Designing a minibinder for an aspartate carbamoyltransferase regulatory chain

An aspartate sits on a strand of the target, its negative charge set among nonpolar side chains and nearby lysines. What should a binder place against it? The target is the aspartate carbamoyltransferase regulatory chain of a Nitrososphaerales archaeon, possibly just one domain, and the binder is a helical protein of 71 residues. All structures and binding effects here are model predictions, and experiments might show otherwise.

Target sequence: MSEEQLIVRRIKDGTVIDHCEPGSALKVLAALGIKEECKNLVTVAMNVPSKKLGKKDIVKIADRFLTQTEANRIALISPRATVNLIKDYKVIDKRKVELPDAFINIFKCPNPTCISNTNEPITPVILVARPEPPRLMCKYCSRFFDVGELVLT

Starting binder: NKEYEEFKRFIGDDLVDVLEELVEEMGMPIEEAIKIAKKVVERQGGYGLDNYLEVKALAIKVVKEEKEKEQ

Predicted complex (target, then binder):
Amino acid sequence: MSEEQLIVRRIKDGTVIDHCEPGSALKVLAALGIKEECKNLVTVAMNVPSKKLGKKDIVKIADRFLTQTEANRIALISPRATVNLIKDYKVIDKRKVELPDAFINIFKCPNPTCISNTNEPITPVILVARPEPPRLMCKYCSRFFDVGELVLT
Amino acid sequence: NKEYEEFKRFIGDDLVDVLEELVEEMGMPIEEAIKIAKKVVERQGGYGLDNYLEVKALAIKVVKEEKEKEQ
Repeated sequence: MSEEQLIVRRIKDGTVIDHCEPGSALKVLAALGIKEECKNLVTVAMNVPSKKLGKKDIVKIADRFLTQTEANRIALISPRATVNLIKDYKVIDKRKVELPDAFINIFKCPNPTCISNTNEPITPVILVARPEPPRLMCKYCSRFFDVGELVLT
Repeated sequence: NKEYEEFKRFIGDDLVDVLEELVEEMGMPIEEAIKIAKKVVERQGGYGLDNYLEVKALAIKVVKEEKEKEQ
């Protein structure tokens, strides 16, 4: 393989999240709970040429195999992303992200006076009131809002 | 084609795009396009290339090499 044709190292086992919206890679990591104490090798490539998106971001996570539920956490951030499970350098499964009925502990309610935004130990829950186009509602204060108002927890 | 759709599930997304271009835009028979794509997978070592342009360039190189073998 030509070394000049590789943007990032390939992984032997793990997950490749491909075709993330450009600029979304860090939000994708946050939604998956990947923080600085993570011990997995994590590789991010941003602004990579893509036929379908023009530009894309890519996240590779060594030795971690995302479930469909975990993959769906990023559905509002990167709706066109694919989640590729890799074993022995081969794609063994490919999953499209799917919009779940609710996001639990992924996004904050945009209402600053909501009980979920207090010092109380209340886990934020954002419901999908309508999937297409997405219309969101806080479980606690019942306030509706759009995808553009989302803030990661 | 059932085999074609199933094959696409087990290769990288940029290679899926290139495979579709070979078949739909360049008129390559499906069986031949799959053969080219399998060689691309072999050369890049799995999900190696993340860049559509680099995957396409590699695929074009493979197509050229296969045509030279037929001469």

That aspartate is the target's D18. Each mutant is compared with the baseline, the best design so far, beginning with the starting binder.

Would Y to D at position 47, with L to V at position 58, hurt how this binder sticks? Prediction: yes, it hurts. The binder's Y47 lies in a loop, resting against target V16, I86 and V91 and hydrogen bonding to D18 and N84. Aspartate gains a salt bridge to target K60 but abandons most of that patch. Position 58 makes no lasting contact, so the lost ring is the likelier cause.

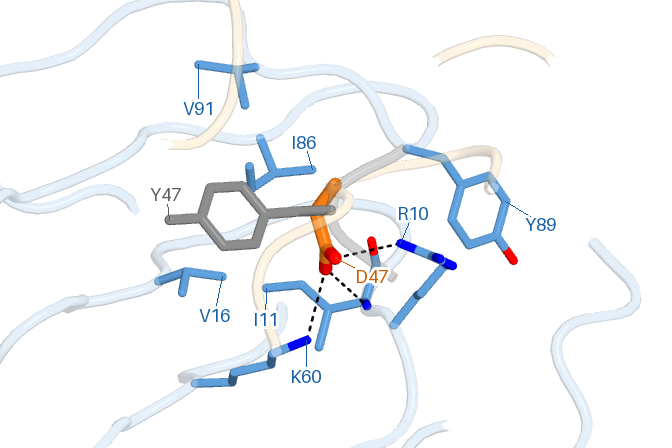
Y to D at position 47 near target V16, K60, I86 and V91, with the old side chain gray, the new one orange and target residues blue. Here and below, any dashes link polar atoms that lie close in one sampled model; the text goes by what most predictions agree on, which may be fewer bonds.

If we make R to K at position 9 and G to Q at position 48, do we lose affinity? Prediction: yes, affinity falls. In the binder's first helix, lysine drops arginine's salt bridge to target D93. The loop glutamine reaches target R10 and I11, while binder Y47 no longer leans on target D18. Either mutation could be responsible.

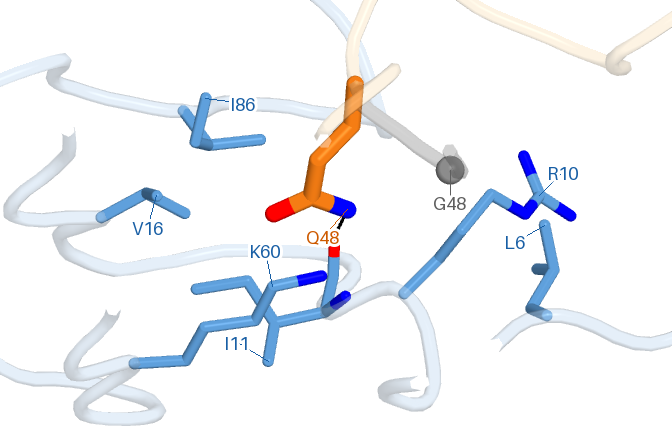
G to Q at position 48, near target R10 and I11.

How does R to E at position 43 affect recognition of the target? Prediction: recognition looks essentially the same. Neither side chain holds a target contact from this spot in the third helix, which probably explains why reversing the charge is tolerated. The baseline stays.

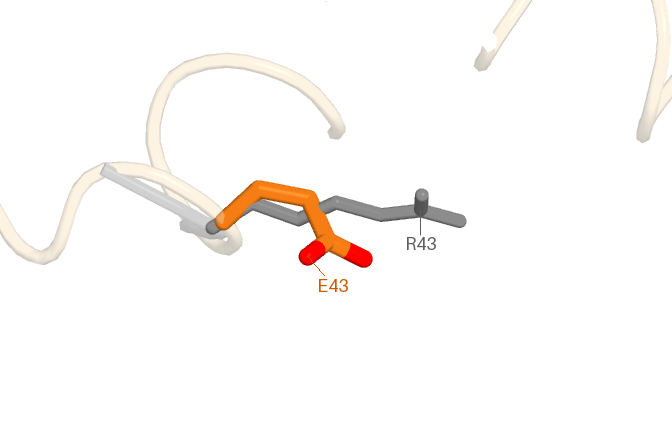
R to E at position 43, with no target residue close enough to draw.

Would the mutant with G to A at position 45 bind less well than the baseline? Prediction: no, about as well. The loop glycine's backbone hydrogen bonds to target R10, whereas alanine only grazes R10 and Y89. That bond appears dispensable, but we keep glycine.

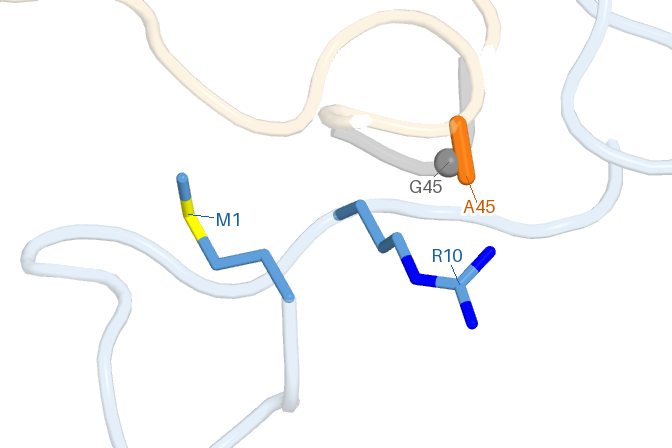
G to A at position 45, near target M1 and R10.

Would G to P at position 12, with L to Y at position 49, hurt binding? Prediction: no, it should actually help. Proline, like glycine, only brushes target V91 and K94, and tyrosine gives up leucine's contact with target L6. Binder D13, however, gains a hydrogen bond to target H19. Proline may stiffen the loop leading into D13, though neither mutation is tested alone. Both enter the baseline.

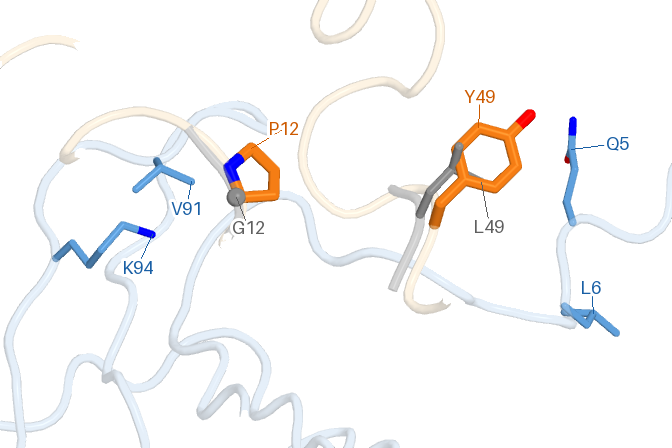
G to P at position 12 and L to Y at position 49, with target Q5, L6, V91 and K94.

If we make K to R at position 67, do we lose affinity? Prediction: no, affinity is kept. One positive side chain replaces another in the binder's last helix, and neither engages the target. Lysine stays.

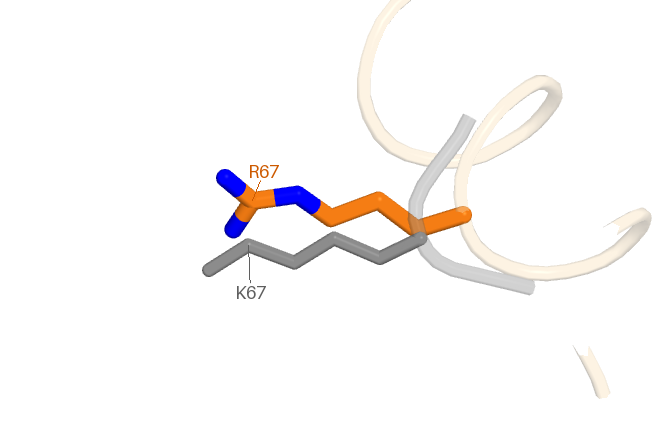
K to R at position 67, with no target residue within drawing range.

What do D to F at position 17 and Y to Q at position 47 do to recognition? Prediction: recognition suffers badly. Phenylalanine lies against target K51 and K52, as aspartate did, but without a complementary charge. Glutamine loses tyrosine's hydrogen bonds to target D18 and N84 and turns toward R10 and I11. The binder also shifts on the target, and we cannot divide the blame between the mutations.

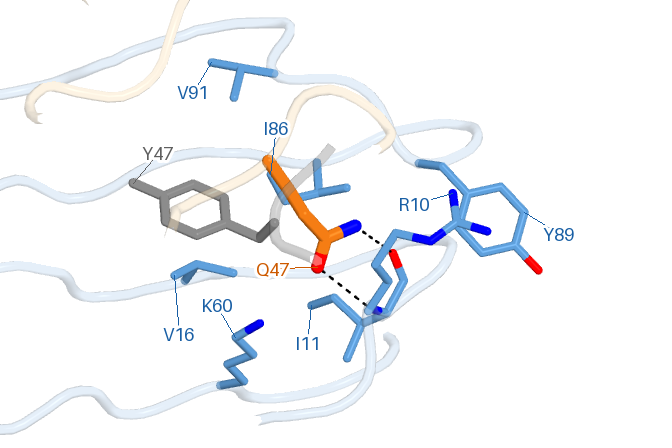
Y to Q at position 47, with target R10, I11, V16 and I86.

Would the mutant with D to W at position 13 bind less well? Prediction: yes, far less well. From the start of the second helix, binder D13 hydrogen bonds to target H19 and T82 and pairs with K94. Tryptophan touches target T82, K94 and K96 but makes none of those bonds, and binder R9 and D17 lose contacts too. This polar network seems to outweigh any repulsion between D13 and target D18.

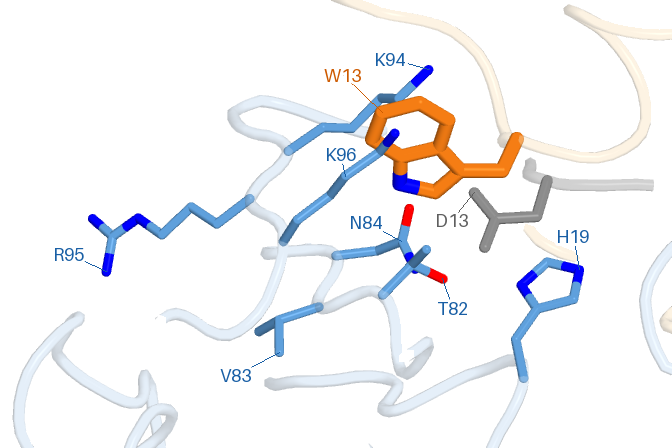
D to W at position 13, among target H19, T82, K94 and K96.

Would R to K at position 9, with D to E at position 14, hurt binding? Prediction: yes, severely. Lysine again forfeits the salt bridge to target D93. Glutamate keeps aspartate's bridge to target K56 and even adds hydrogen bonds to H19 and S50. These contacts do not readily explain so large a loss.

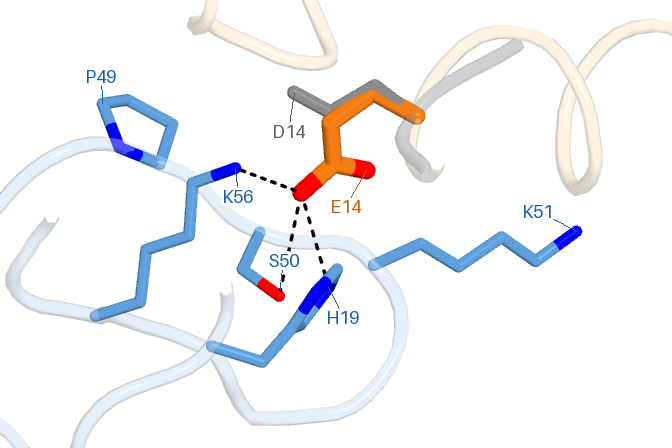
D to E at position 14, near target H19, S50 and K56.

If we make D to Y at position 13 and L to F at position 53, do we lose affinity? Prediction: yes, it falls steeply. Phenylalanine widens leucine's contact with target P49 to include S50 and K51. Tyrosine, though, behaves like the earlier tryptophan, giving up the bonds to target H19, T82 and K94. That resemblance points to position 13.

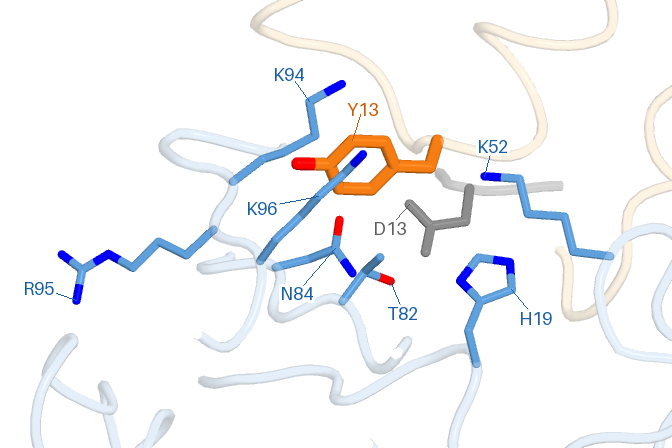
D to Y at position 13, among target H19, T82, K94 and K96.

How do G to Y at position 46 and Y to W at position 52 affect recognition? Prediction: recognition suffers. The new tyrosine reaches target Y89, K90 and V91, but binder Y47 lets go of V91. Tryptophan stays against the target loop at S50 and K51, yet the backbone hydrogen bond to P49 disappears. The added bulk may displace better contacts.

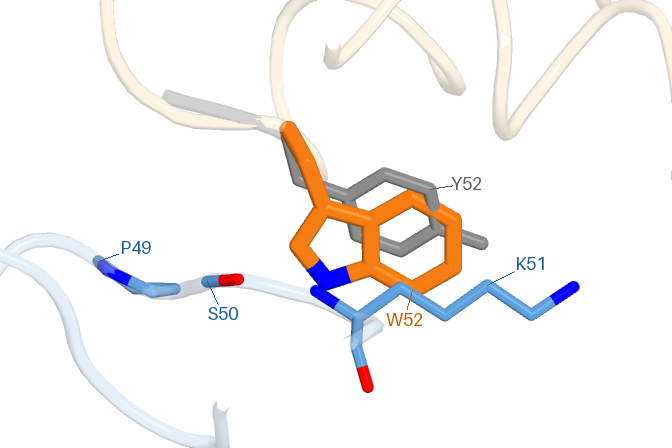
Y to W at position 52, beside target P49, S50 and K51.

Would the mutant with V to E at position 41 bind less well? Prediction: no, it would bind better. Valine in the third helix has no lasting target contact, while the longer, negative glutamate forms a salt bridge with target K90. The nearby binder loop also settles in, with G48 hydrogen bonding to the backbone of target V8 and Y49 resting on target I7. E41 joins the baseline.

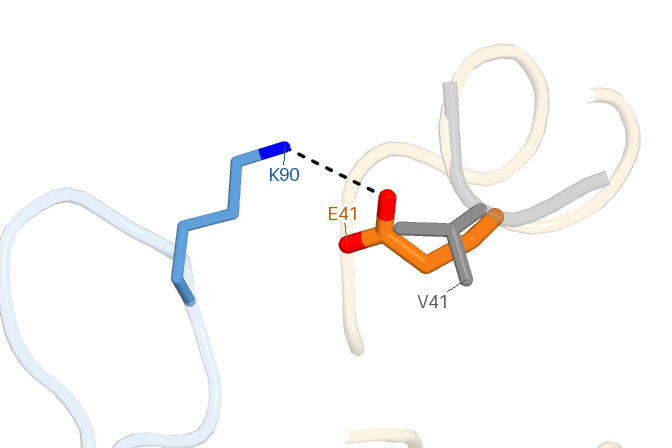
V to E at position 41, beside target K90.

On this baseline, would K to R at position 67 hurt binding? Prediction: no, likely no real effect. Both side chains again stay clear of the target, and the mutation is not carried forward.

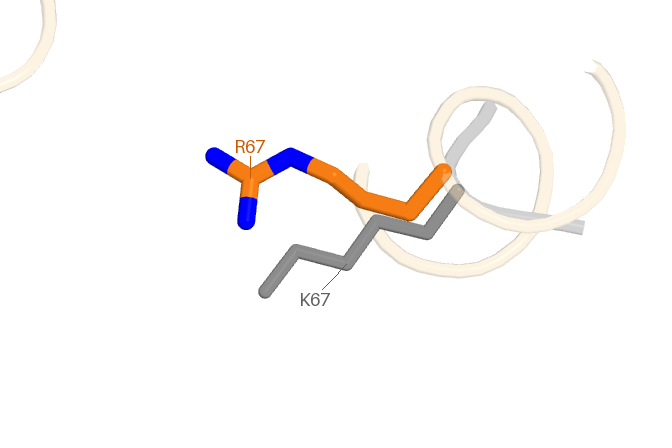
K to R at position 67, with no target residue near enough to show.

If we make F to H at position 10, do we lose affinity? Prediction: no, affinity is kept. Histidine preserves this first-helix ring contact with target I92 and adds a hydrogen bond to its backbone, while binder E41 loses its bridge to target K90. Perhaps gain and loss cancel. We keep phenylalanine.

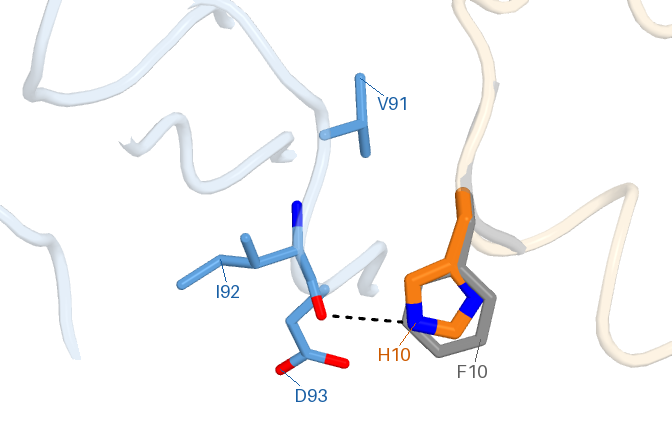
F to H at position 10, next to target V91, I92 and D93.

What does Y to K at position 47 do to recognition? Prediction: recognition suffers greatly. Lysine might seem a natural partner for target D18, but it leaves the patch altogether and only skims target R9 and R10. The contacts of binder E41 with target K90 and binder G48 with target V8 also go. This lone mutation suggests that the tyrosine anchors its surroundings.

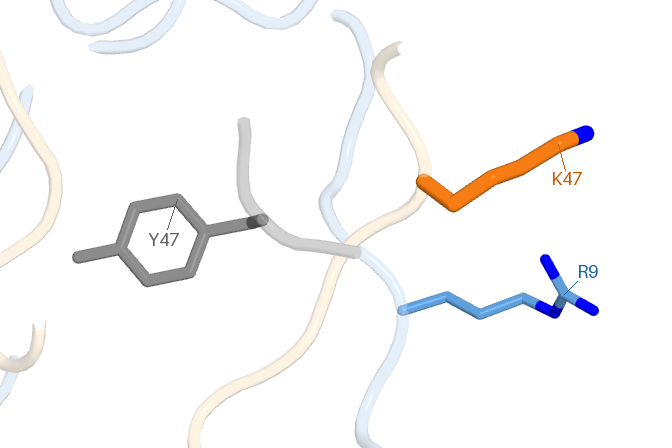
Y to K at position 47 near target R9, with the old binder laid onto the new pose.

Would the mutant with Y to Q at position 47 and Y to F at position 49 bind less well? Prediction: yes, less well. Glutamine again turns toward target R10 and I11. F49 leaves target Q5 and I7 and moves onto the vacated V16, D18, N84 and I86. A substitute ring may soften the loss, but it has no hydroxyl to bond with D18 and N84.

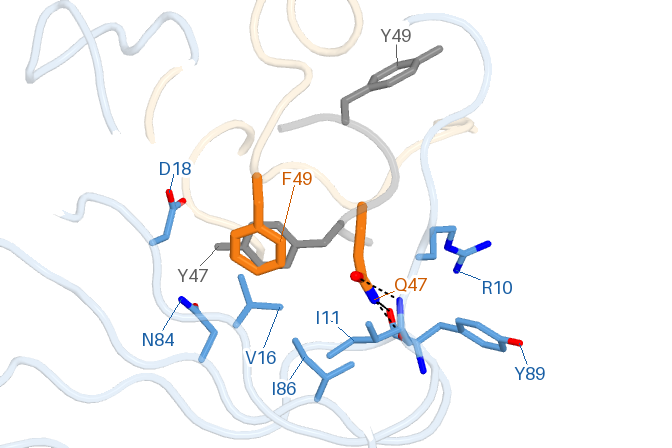
Y to Q at position 47 and Y to F at position 49, with target R10, V16, D18, N84 and I86.

Would F to H at position 10, with I to V at position 30, hurt binding? Prediction: no, probably no real effect. Histidine again bonds to the backbone of target I92, and binder E41 again loses its bridge. Position 30, in the third helix, is off the interface with either side chain. The baseline stands.

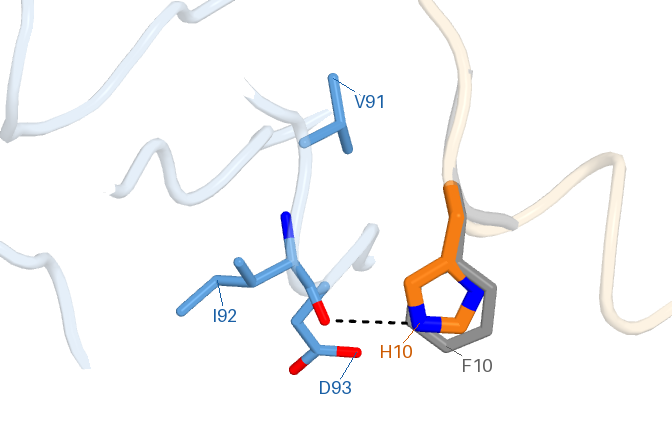
F to H at position 10, beside target I92 and D93.

If we make F to H at position 10 and I to E at position 60, do we lose affinity? Prediction: no, it holds about level. The same trade recurs, and binder R9 adds a hydrogen bond to the backbone of target K94. Position 60, in the last helix, engages the target neither before nor after. Neither mutation is kept.

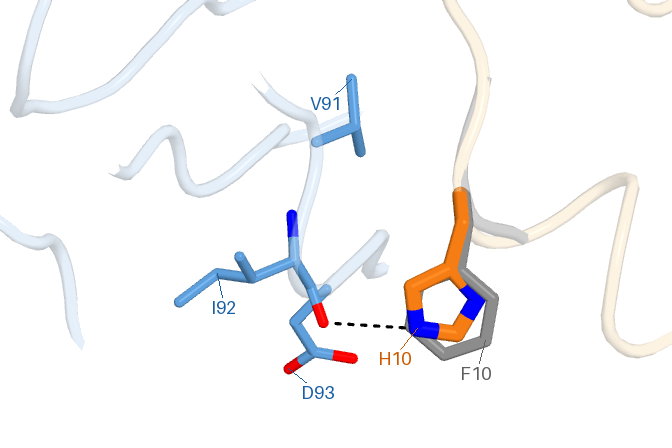
F to H at position 10, with target V91, I92 and D93.

How does D to Y at position 14 affect recognition? Prediction: recognition suffers sharply. The salt bridge to target K56 vanishes, and tyrosine finds no lasting partner. Binder E41, Y47 and G48 lose contacts as well. Despite lying near target D18, the aspartate seems to help hold the interface together.

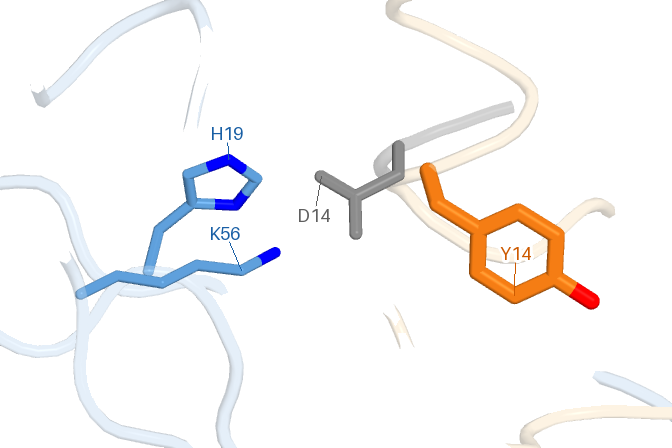
D to Y at position 14, near target H19 and K56.

The best design overall carries G to P at position 12, V to E at position 41 and L to Y at position 49. It is predicted to bind far better than the starting binder, with a confidently modelled interface.

Final binder: NKEYEEFKRFIPDDLVDVLEELVEEMGMPIEEAIKIAKKVEERQGGYGYDNYLEVKALAIKVVKEEKEKEQ

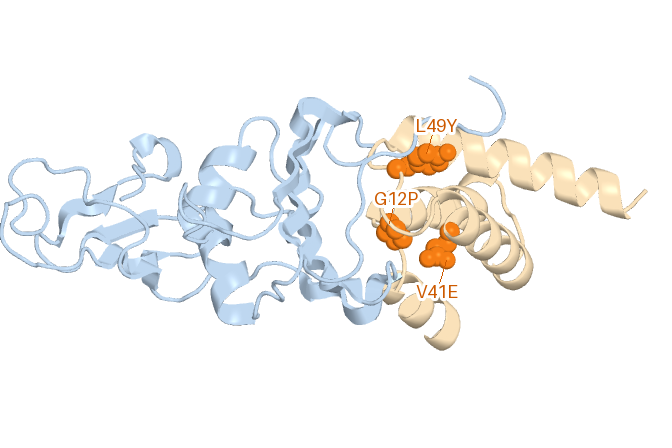
The final complex, with the target pale blue, the binder pale orange and side chains that differ from the start as orange spheres.

So what does this target want? The predictions favor tyrosine at binder position 47, with its ring over target V16, I58, I86 and V91 and its hydroxyl available to D18 and N84. They favor aspartate at binder position 13, for target H19, T82 and K94, and at position 14, for target K56. Glutamate at binder position 41 helps, although its bridge to target K90 comes and goes. P12 and Y49 are supported only as a pair.

Around this core, the favored binder keeps R9 for target D93, a ring at position 10 for target I92, and acidic D17, E21 and E25 facing target K51 and K52, though those acids are never tested singly. The predictions argue against replacing binder Y47 or putting aromatic rings at positions 13 and 14. More tentatively, they discourage lysine at position 9, glutamate at 14 and extra bulk at 46, 48 and 52, each seen only alongside another mutation.